The target is a DUF1436 family protein from Enterobacteriaceae, possibly a single domain of it.

Target sequence: MIGFPHGFDVNFLERLAASLSDGWILNKVLSAGRSTVYFSNQKNRDYMISIFASKGKYAISTLLVHSVWGKPEDFCSMHASMKRNPEHVANEIKRRLLPGYDAAICESKINLKKYQCEREKGDLIVSALKRLFKMHQNGLNSSHLFYSRGNDKPDLDVTRYVSSGDRFDLKIKHIDGELLVKIAALIKEHEGA

Starting binder: MSRREELIEFYREAVRRSGEDFPEPEFIAEMSDEEVDRAYSNVQKALRENPEPNAWPLAAALV

Predicted starting complex, target first:
Amino acid sequence: MIGFPHGFDVNFLERLAASLSDGWILNKVLSAGRSTVYFSNQKNRDYMISIFASKGKYAISTLLVHSVWGKPEDFCSMHASMKRNPEHVANEIKRRLLPGYDAAICESKINLKKYQCEREKGDLIVSALKRLFKMHQNGLNSSHLFYSRGNDKPDLDVTRYVSSGDRFDLKIKHIDGELLVKIAALIKEHEGA
Amino acid sequence: MSRREELIEFYREAVRRSGEDFPEPEFIAEMSDEEVDRAYSNVQKALRENPEPNAWPLAAALV
């Protein structure tokens, strides 16, 4: 089989899945060609466990697959000697890695949805800025928009650094004092609104 | 388009969104009709919660 992780005993993995029970199965698709083994759950599509083998131990984690980062995040982790009985390891997983997991999954889905909504709002703002200033994007950073108007004109530099998709940093260079005062007045007016 | 063909397309789109290597969809072609029907139901539920999932939650729904 192409890409089955080295350092894993198939018997251990099968016994572990059987002892976990309650719908846990080895996800051979996700595990193929990777250094980490993944378990999925047929009763709950949001569940996932990862197992990494190194230096005679397994590093075992429950994962949050609904992440704003596009990759799973660890919820809880443990280590187990590779010499341990897989049935005992399954009991430790149930005791140490599963409490609070459902609540964490729910929170991760809420956070992902909130981020997606913020991103949609921010995309509208970016569209408006592009129409207003003919801004062009820095080829090195897709979240970075700038507009250079040449000599004697303001330069604008807009960045979406924050994980919030609808907030921006603005840098304005080469402005005269009259424009500076107008900008400051707008900021003050916005704060009083 | 068959359910199997739709699953392959959903998987390909999710892999594209993830920007990393995932297995080719031949494993879907090799699924039984019963496995396809179960996977289809799970994927539809996942799509109702998130219309544009990356490959991680989708691959979990496929098994």

All structures and binding outcomes here are computed predictions, not laboratory measurements.

## Variant 1: W56Y

With W56Y in helix 4, the binder is predicted to bind far better than the starting design. The tryptophan lies against target L30, R34, Y38, M48 and P72. Tyrosine keeps L30, Y38 and P72, gives up M48 and hydrogen-bonds to R34. Binder Y11, F22 and F27 also gain contacts, while binder E49 loses its salt bridge to target R45. A smaller ring with a polar tip may suit this hydrophobic patch bordered by an arginine. This variant becomes the parent.

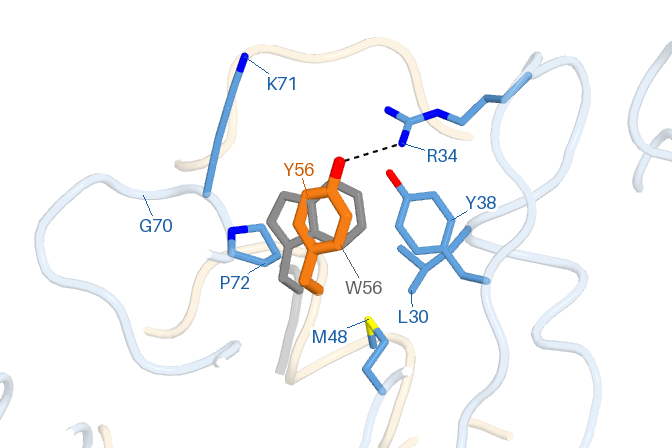
W56Y among target L30, R34, Y38, M48 and P72, with the old side chain gray, the new one orange and target residues blue. Each close-up shows one of several predicted models, with close polar atoms joined by dashes; a bond that most other predictions lack is treated as absent in the text.

## Variant 2: P53L+Y56W

Pairing the loop substitution P53L with Y56W makes predicted binding much worse. Binder P53 has no stable target contact, whereas Y56 hydrogen-bonds to target R34. The variant cannot be placed reliably, so its contacts are unknown. Restoring tryptophan probably hurts, and losing proline may also loosen the loop.

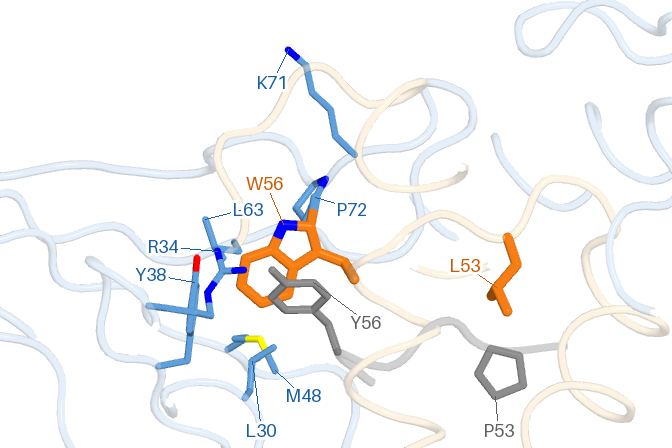
P53L+Y56W, shown with target L30, R34, Y38 and P72.

## Variant 3: V63Q

V63Q, at the binder's C-terminus, is predicted to bind far worse than the parent. The valine rests against target I25 and N27, with a backbone hydrogen bond to target Q42. Glutamine leaves the docking uncertain. Its longer, polar side chain is plausibly a poor replacement for a compact hydrophobic group beside an isoleucine.

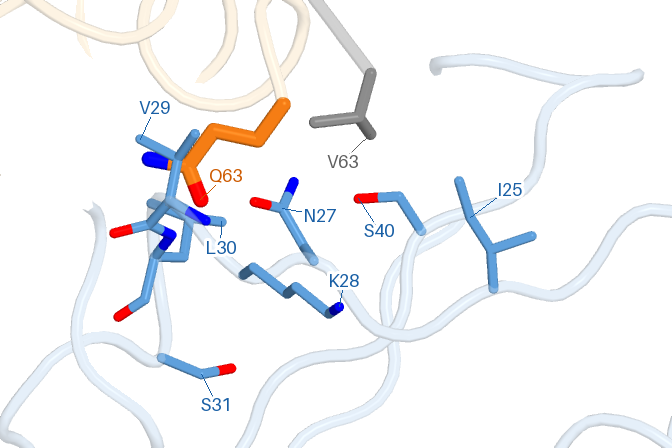
V63Q overlaid on the parent's pose, near target I25 and N27.

## Variant 4: N54S+Y56W

Predicted binding is much worse with N54S+Y56W. In the binder's loop, N54 hydrogen-bonds to the backbone of target G70, which the shorter serine only grazes. Tryptophan recovers the contact with target M48 but loses the hydrogen bond to R34, and binder Y11 and F22 give up the contacts gained in variant 1. Either substitution could account for the decline.

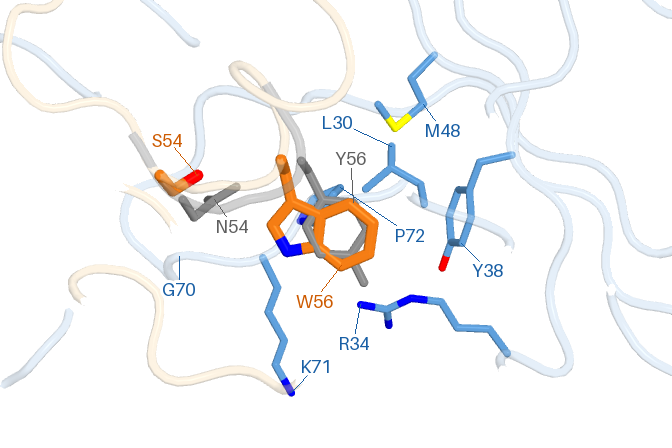
N54S+Y56W with target R34, M48, G70 and P72.

## Variant 5: A55L

A55L, in helix 4, is predicted to bind far worse. Alanine just brushes target L30, and leucine makes fuller contact, but the binder shifts. Binder E6 now reaches target N138 and G139, while binder P23, F27 and N54 lose interactions with target V29, I2 and G70, respectively. The added bulk seems to buy local packing at the expense of the overall fit.

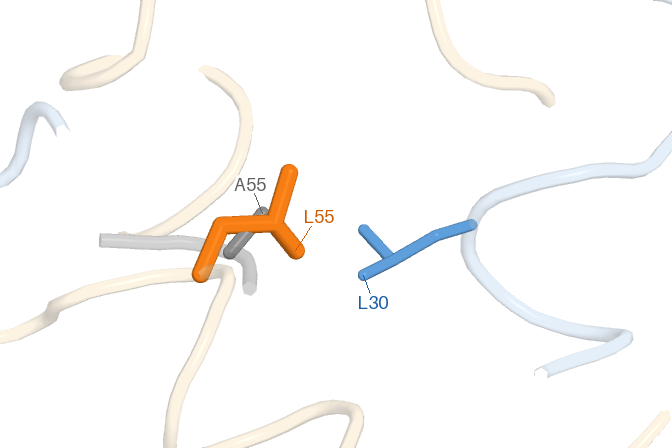
A55L beside target L30, with the parent overlaid on the variant's pose.

## Variant 6: A61G+V63G

The double substitution A61G+V63G leaves predicted binding much worse. Binder A61, in helix 4, hardly meets target R45, while V63 lies against target I25 and N27. No dependable arrangement emerges for the variant. Glycine removes side-chain packing and adds flexibility, so the binder's end may fray, although the two effects cannot be assigned separately.

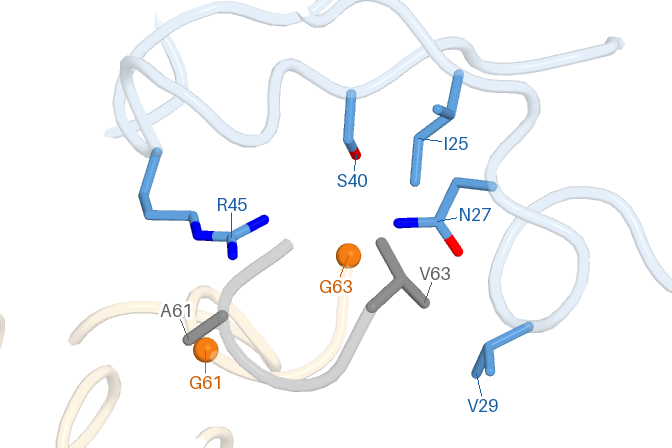
A61G+V63G overlaid on the parent's pose, with target I25, N27 and R45.

## Variant 7: Y56F+A60I

Y56F+A60I changes two helix 4 residues, and the result is predicted to bind far worse. In the parent, Y56 hydrogen-bonds to target R34 and A60 makes a backbone hydrogen bond to target R45. The variant's placement is unresolved. Phenylalanine lacks the hydroxyl, and branched isoleucine may crowd a close backbone approach, so this pair does not isolate the hydroxyl's value.

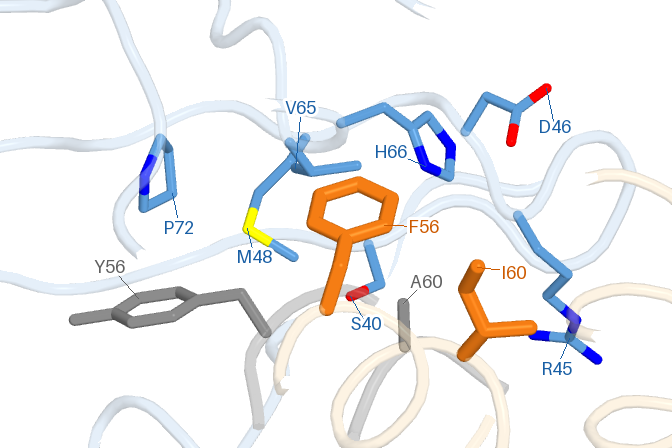
Y56F+A60I overlaid on the parent's pose, with target R45, M48, V65 and P72.

## Variant 8: A59W

Introducing A59W into helix 4 gives much worse predicted binding. The alanine nestles against target V29 and L30, and its backbone hydrogen-bonds to target N27. With tryptophan, there is no trustworthy model of the complex. A spot that fits a methyl group probably has no room for an indole ring.

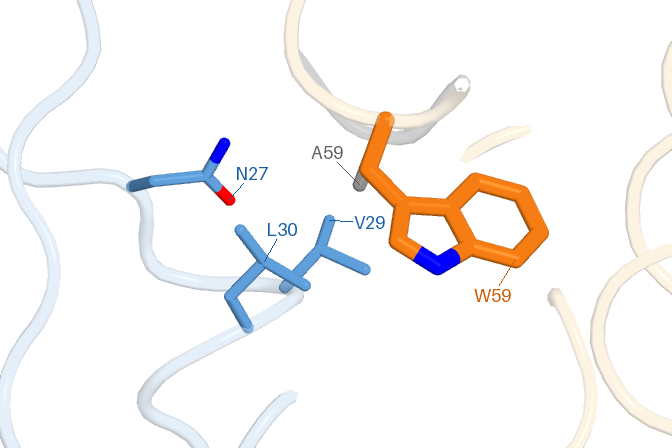
A59W overlaid on the parent's pose, beside target N27, V29 and L30.

## Variant 9: N42W

N42W, in helix 3, is predicted to bind far worse. The asparagine makes only glancing contact with target R45, and the variant has no well-defined docking. So slight a contact does not explain the loss, though the large ring might obstruct the binder's approach.

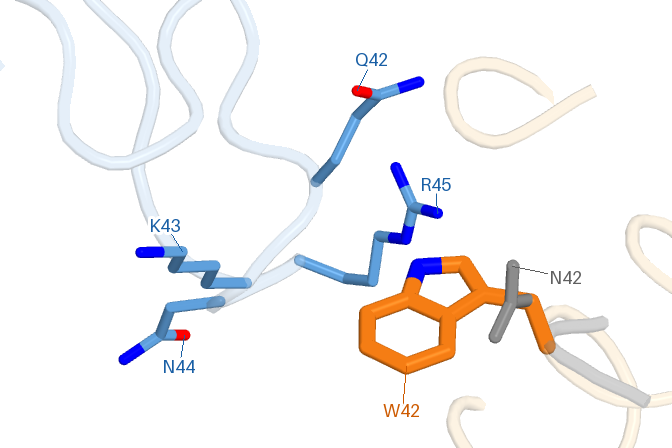
N42W overlaid on the parent's pose, near target Q42, K43, N44 and R45.

## Variant 10: Y56D

With Y56D, predicted binding becomes much worse. Tyrosine spans target L30, Y38 and P72 while hydrogen-bonding to R34. Aspartate could in principle pair with that arginine, but no convincing bound arrangement appears. A short, charged side chain seems unable to replace the ring's hydrophobic packing.

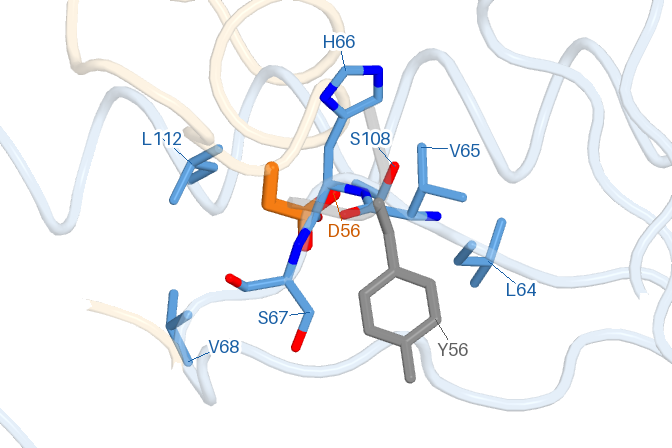
Y56D overlaid on the parent's pose, with target V65, H66, S67 and L112.

## Variant 11: A59Q

The helix 4 variant A59Q is predicted to bind far worse. Glutamine puts a longer, polar group where alanine meets target V29 and L30, and the new contacts cannot be established. Since tryptophan and glutamine differ chemically yet both fare poorly, size is the likely common problem.

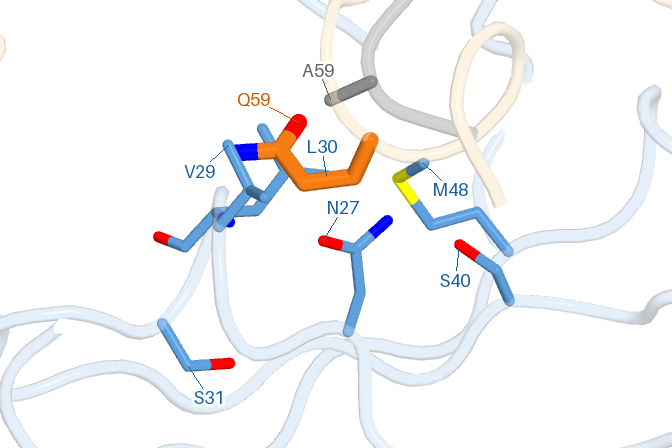
A59Q overlaid on the parent's pose, near target N27, V29 and L30.

## Variant 12: E13A+A46L

E13A+A46L, in helices 1 and 3 respectively, is predicted to bind better than the parent. Position 13 has no persistent target contact before or after. At 46, alanine has none either, and leucine only skims target H66.

The clearer changes lie elsewhere. Binder N50 switches its hydrogen bond from target Q116 to H66, binder S18 replaces N54 in hydrogen-bonding to the target G70 backbone, and binder Y56 adds contact with target M48. The substitutions may help indirectly, perhaps by adjusting how the helices settle, but neither can be credited alone. Both join W56Y in the new parent.

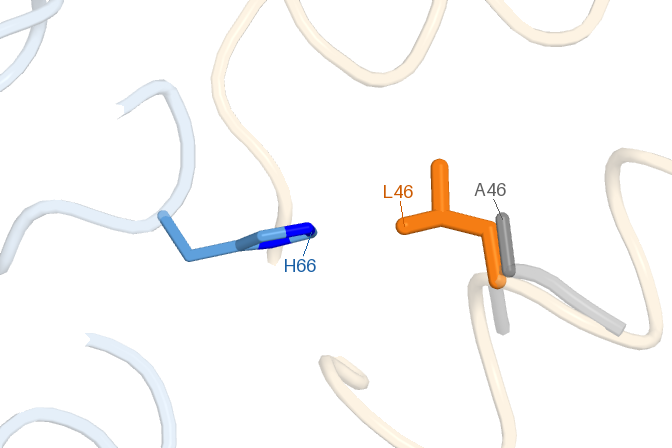
A46L beside target H66.

## Variant 13: Y56W+P57T

Against the new parent, Y56W+P57T in helix 4 is predicted to bind much worse. Tryptophan retains tyrosine's packing with target L30, Y38, M48, K71 and P72, but not the hydrogen bond to R34. Proline sits against target V65, whereas threonine scarcely reaches V65 and H66. The outcome fits a preference for tyrosine at 56, although weaker packing at 57 may contribute.

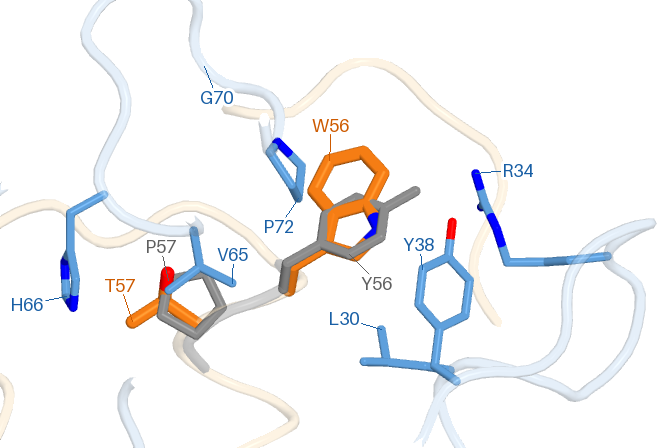
Y56W+P57T with target L30, R34, Y38, V65 and H66.

## Variant 14: P57T+A60L

P57T+A60L, both in helix 4, yields far worse predicted binding. The parent's P57 contacts target V65, and its A60 backbone hydrogen-bonds to target R45. Where the variant sits is unclear. P57T has now appeared in two unfavorable pairs, as has a larger residue at 60, which casts suspicion on both without isolating either.

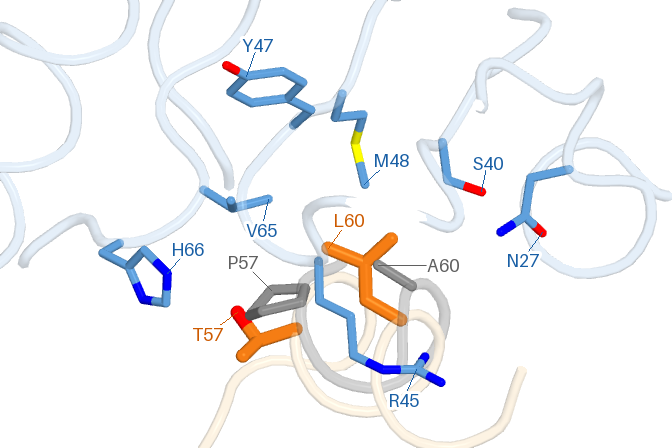
P57T+A60L overlaid on the parent's pose, with target R45, M48, V65 and H66.

## Variant 15: R38V+L46F

With R38V+L46F in helix 3, the binder is predicted to bind much worse. Neither arginine nor valine at 38 engages the target consistently. Phenylalanine meets target H66 more fully than leucine does, but binder F27 loses target I2. Binder E49 loses its salt bridge to target K109, along with a presumably unfavorable approach to target D46. The ring may displace neighboring contacts, or valine may destabilize the helix. The parent is kept.

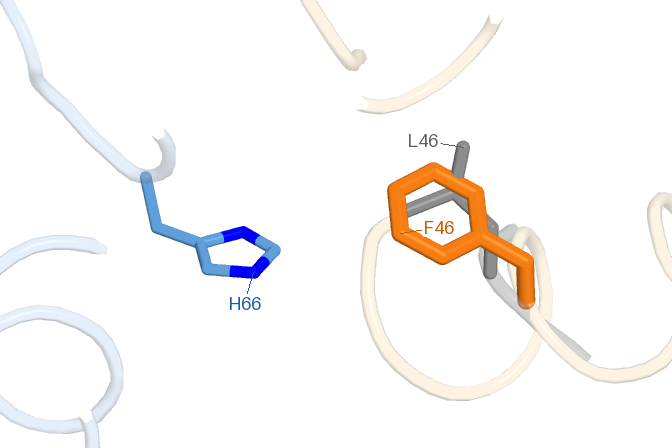
L46F beside target H66.

## The best design and what the target favors

Variant 12, carrying E13A+A46L+W56Y, is the best design. It has a confidently modelled interface and is predicted to bind far better than the starting binder.

Its sequence: MSRREELIEFYRAAVRRSGEDFPEPEFIAEMSDEEVDRAYSNVQKLLRENPEPNAYPLAAALV

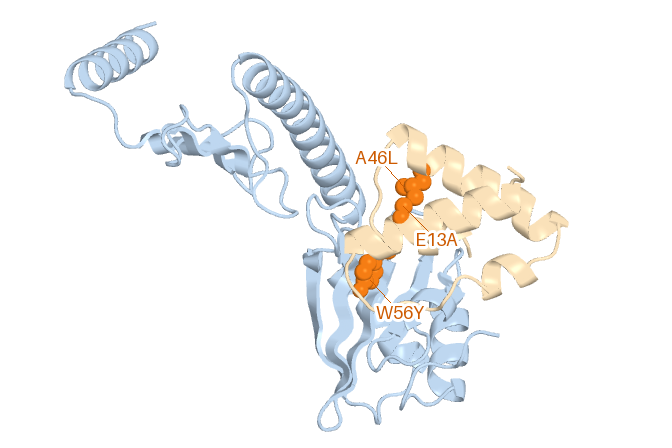
The whole final complex, with the target pale blue, the binder pale orange and the side chains of E13A+A46L+W56Y as orange spheres.

The predictions favor an interface built around binder helix 4 and the C-terminus. Tyrosine is the best residue tried at 56, combining packing against target L30, Y38, M48, K71 and P72 with a hydrogen bond to R34. Small alanines are preferred at 55 and 59, and compact, hydrophobic valine at 63, against target I25 and N27. Keeping binder P57 and A60 also looks favorable, though that evidence comes only from paired substitutions.

Around this core, binder Y11, F22, P23 and F27 cover the hydrophobic target residues I2, V29 and L30. Binder E20 and E49 pair with target R34 and K109, while binder S18 and N50 hydrogen-bond to target G70 and H66. Alanine at 13 and leucine at 46 are favored as a pair.

The predictions argue against added bulk at binder positions 42, 55 and 59, tryptophan or aspartate at 56, glutamine at 63, and glycines at 61 and 63 together. They also caution against improving one local contact at the cost of others across the interface.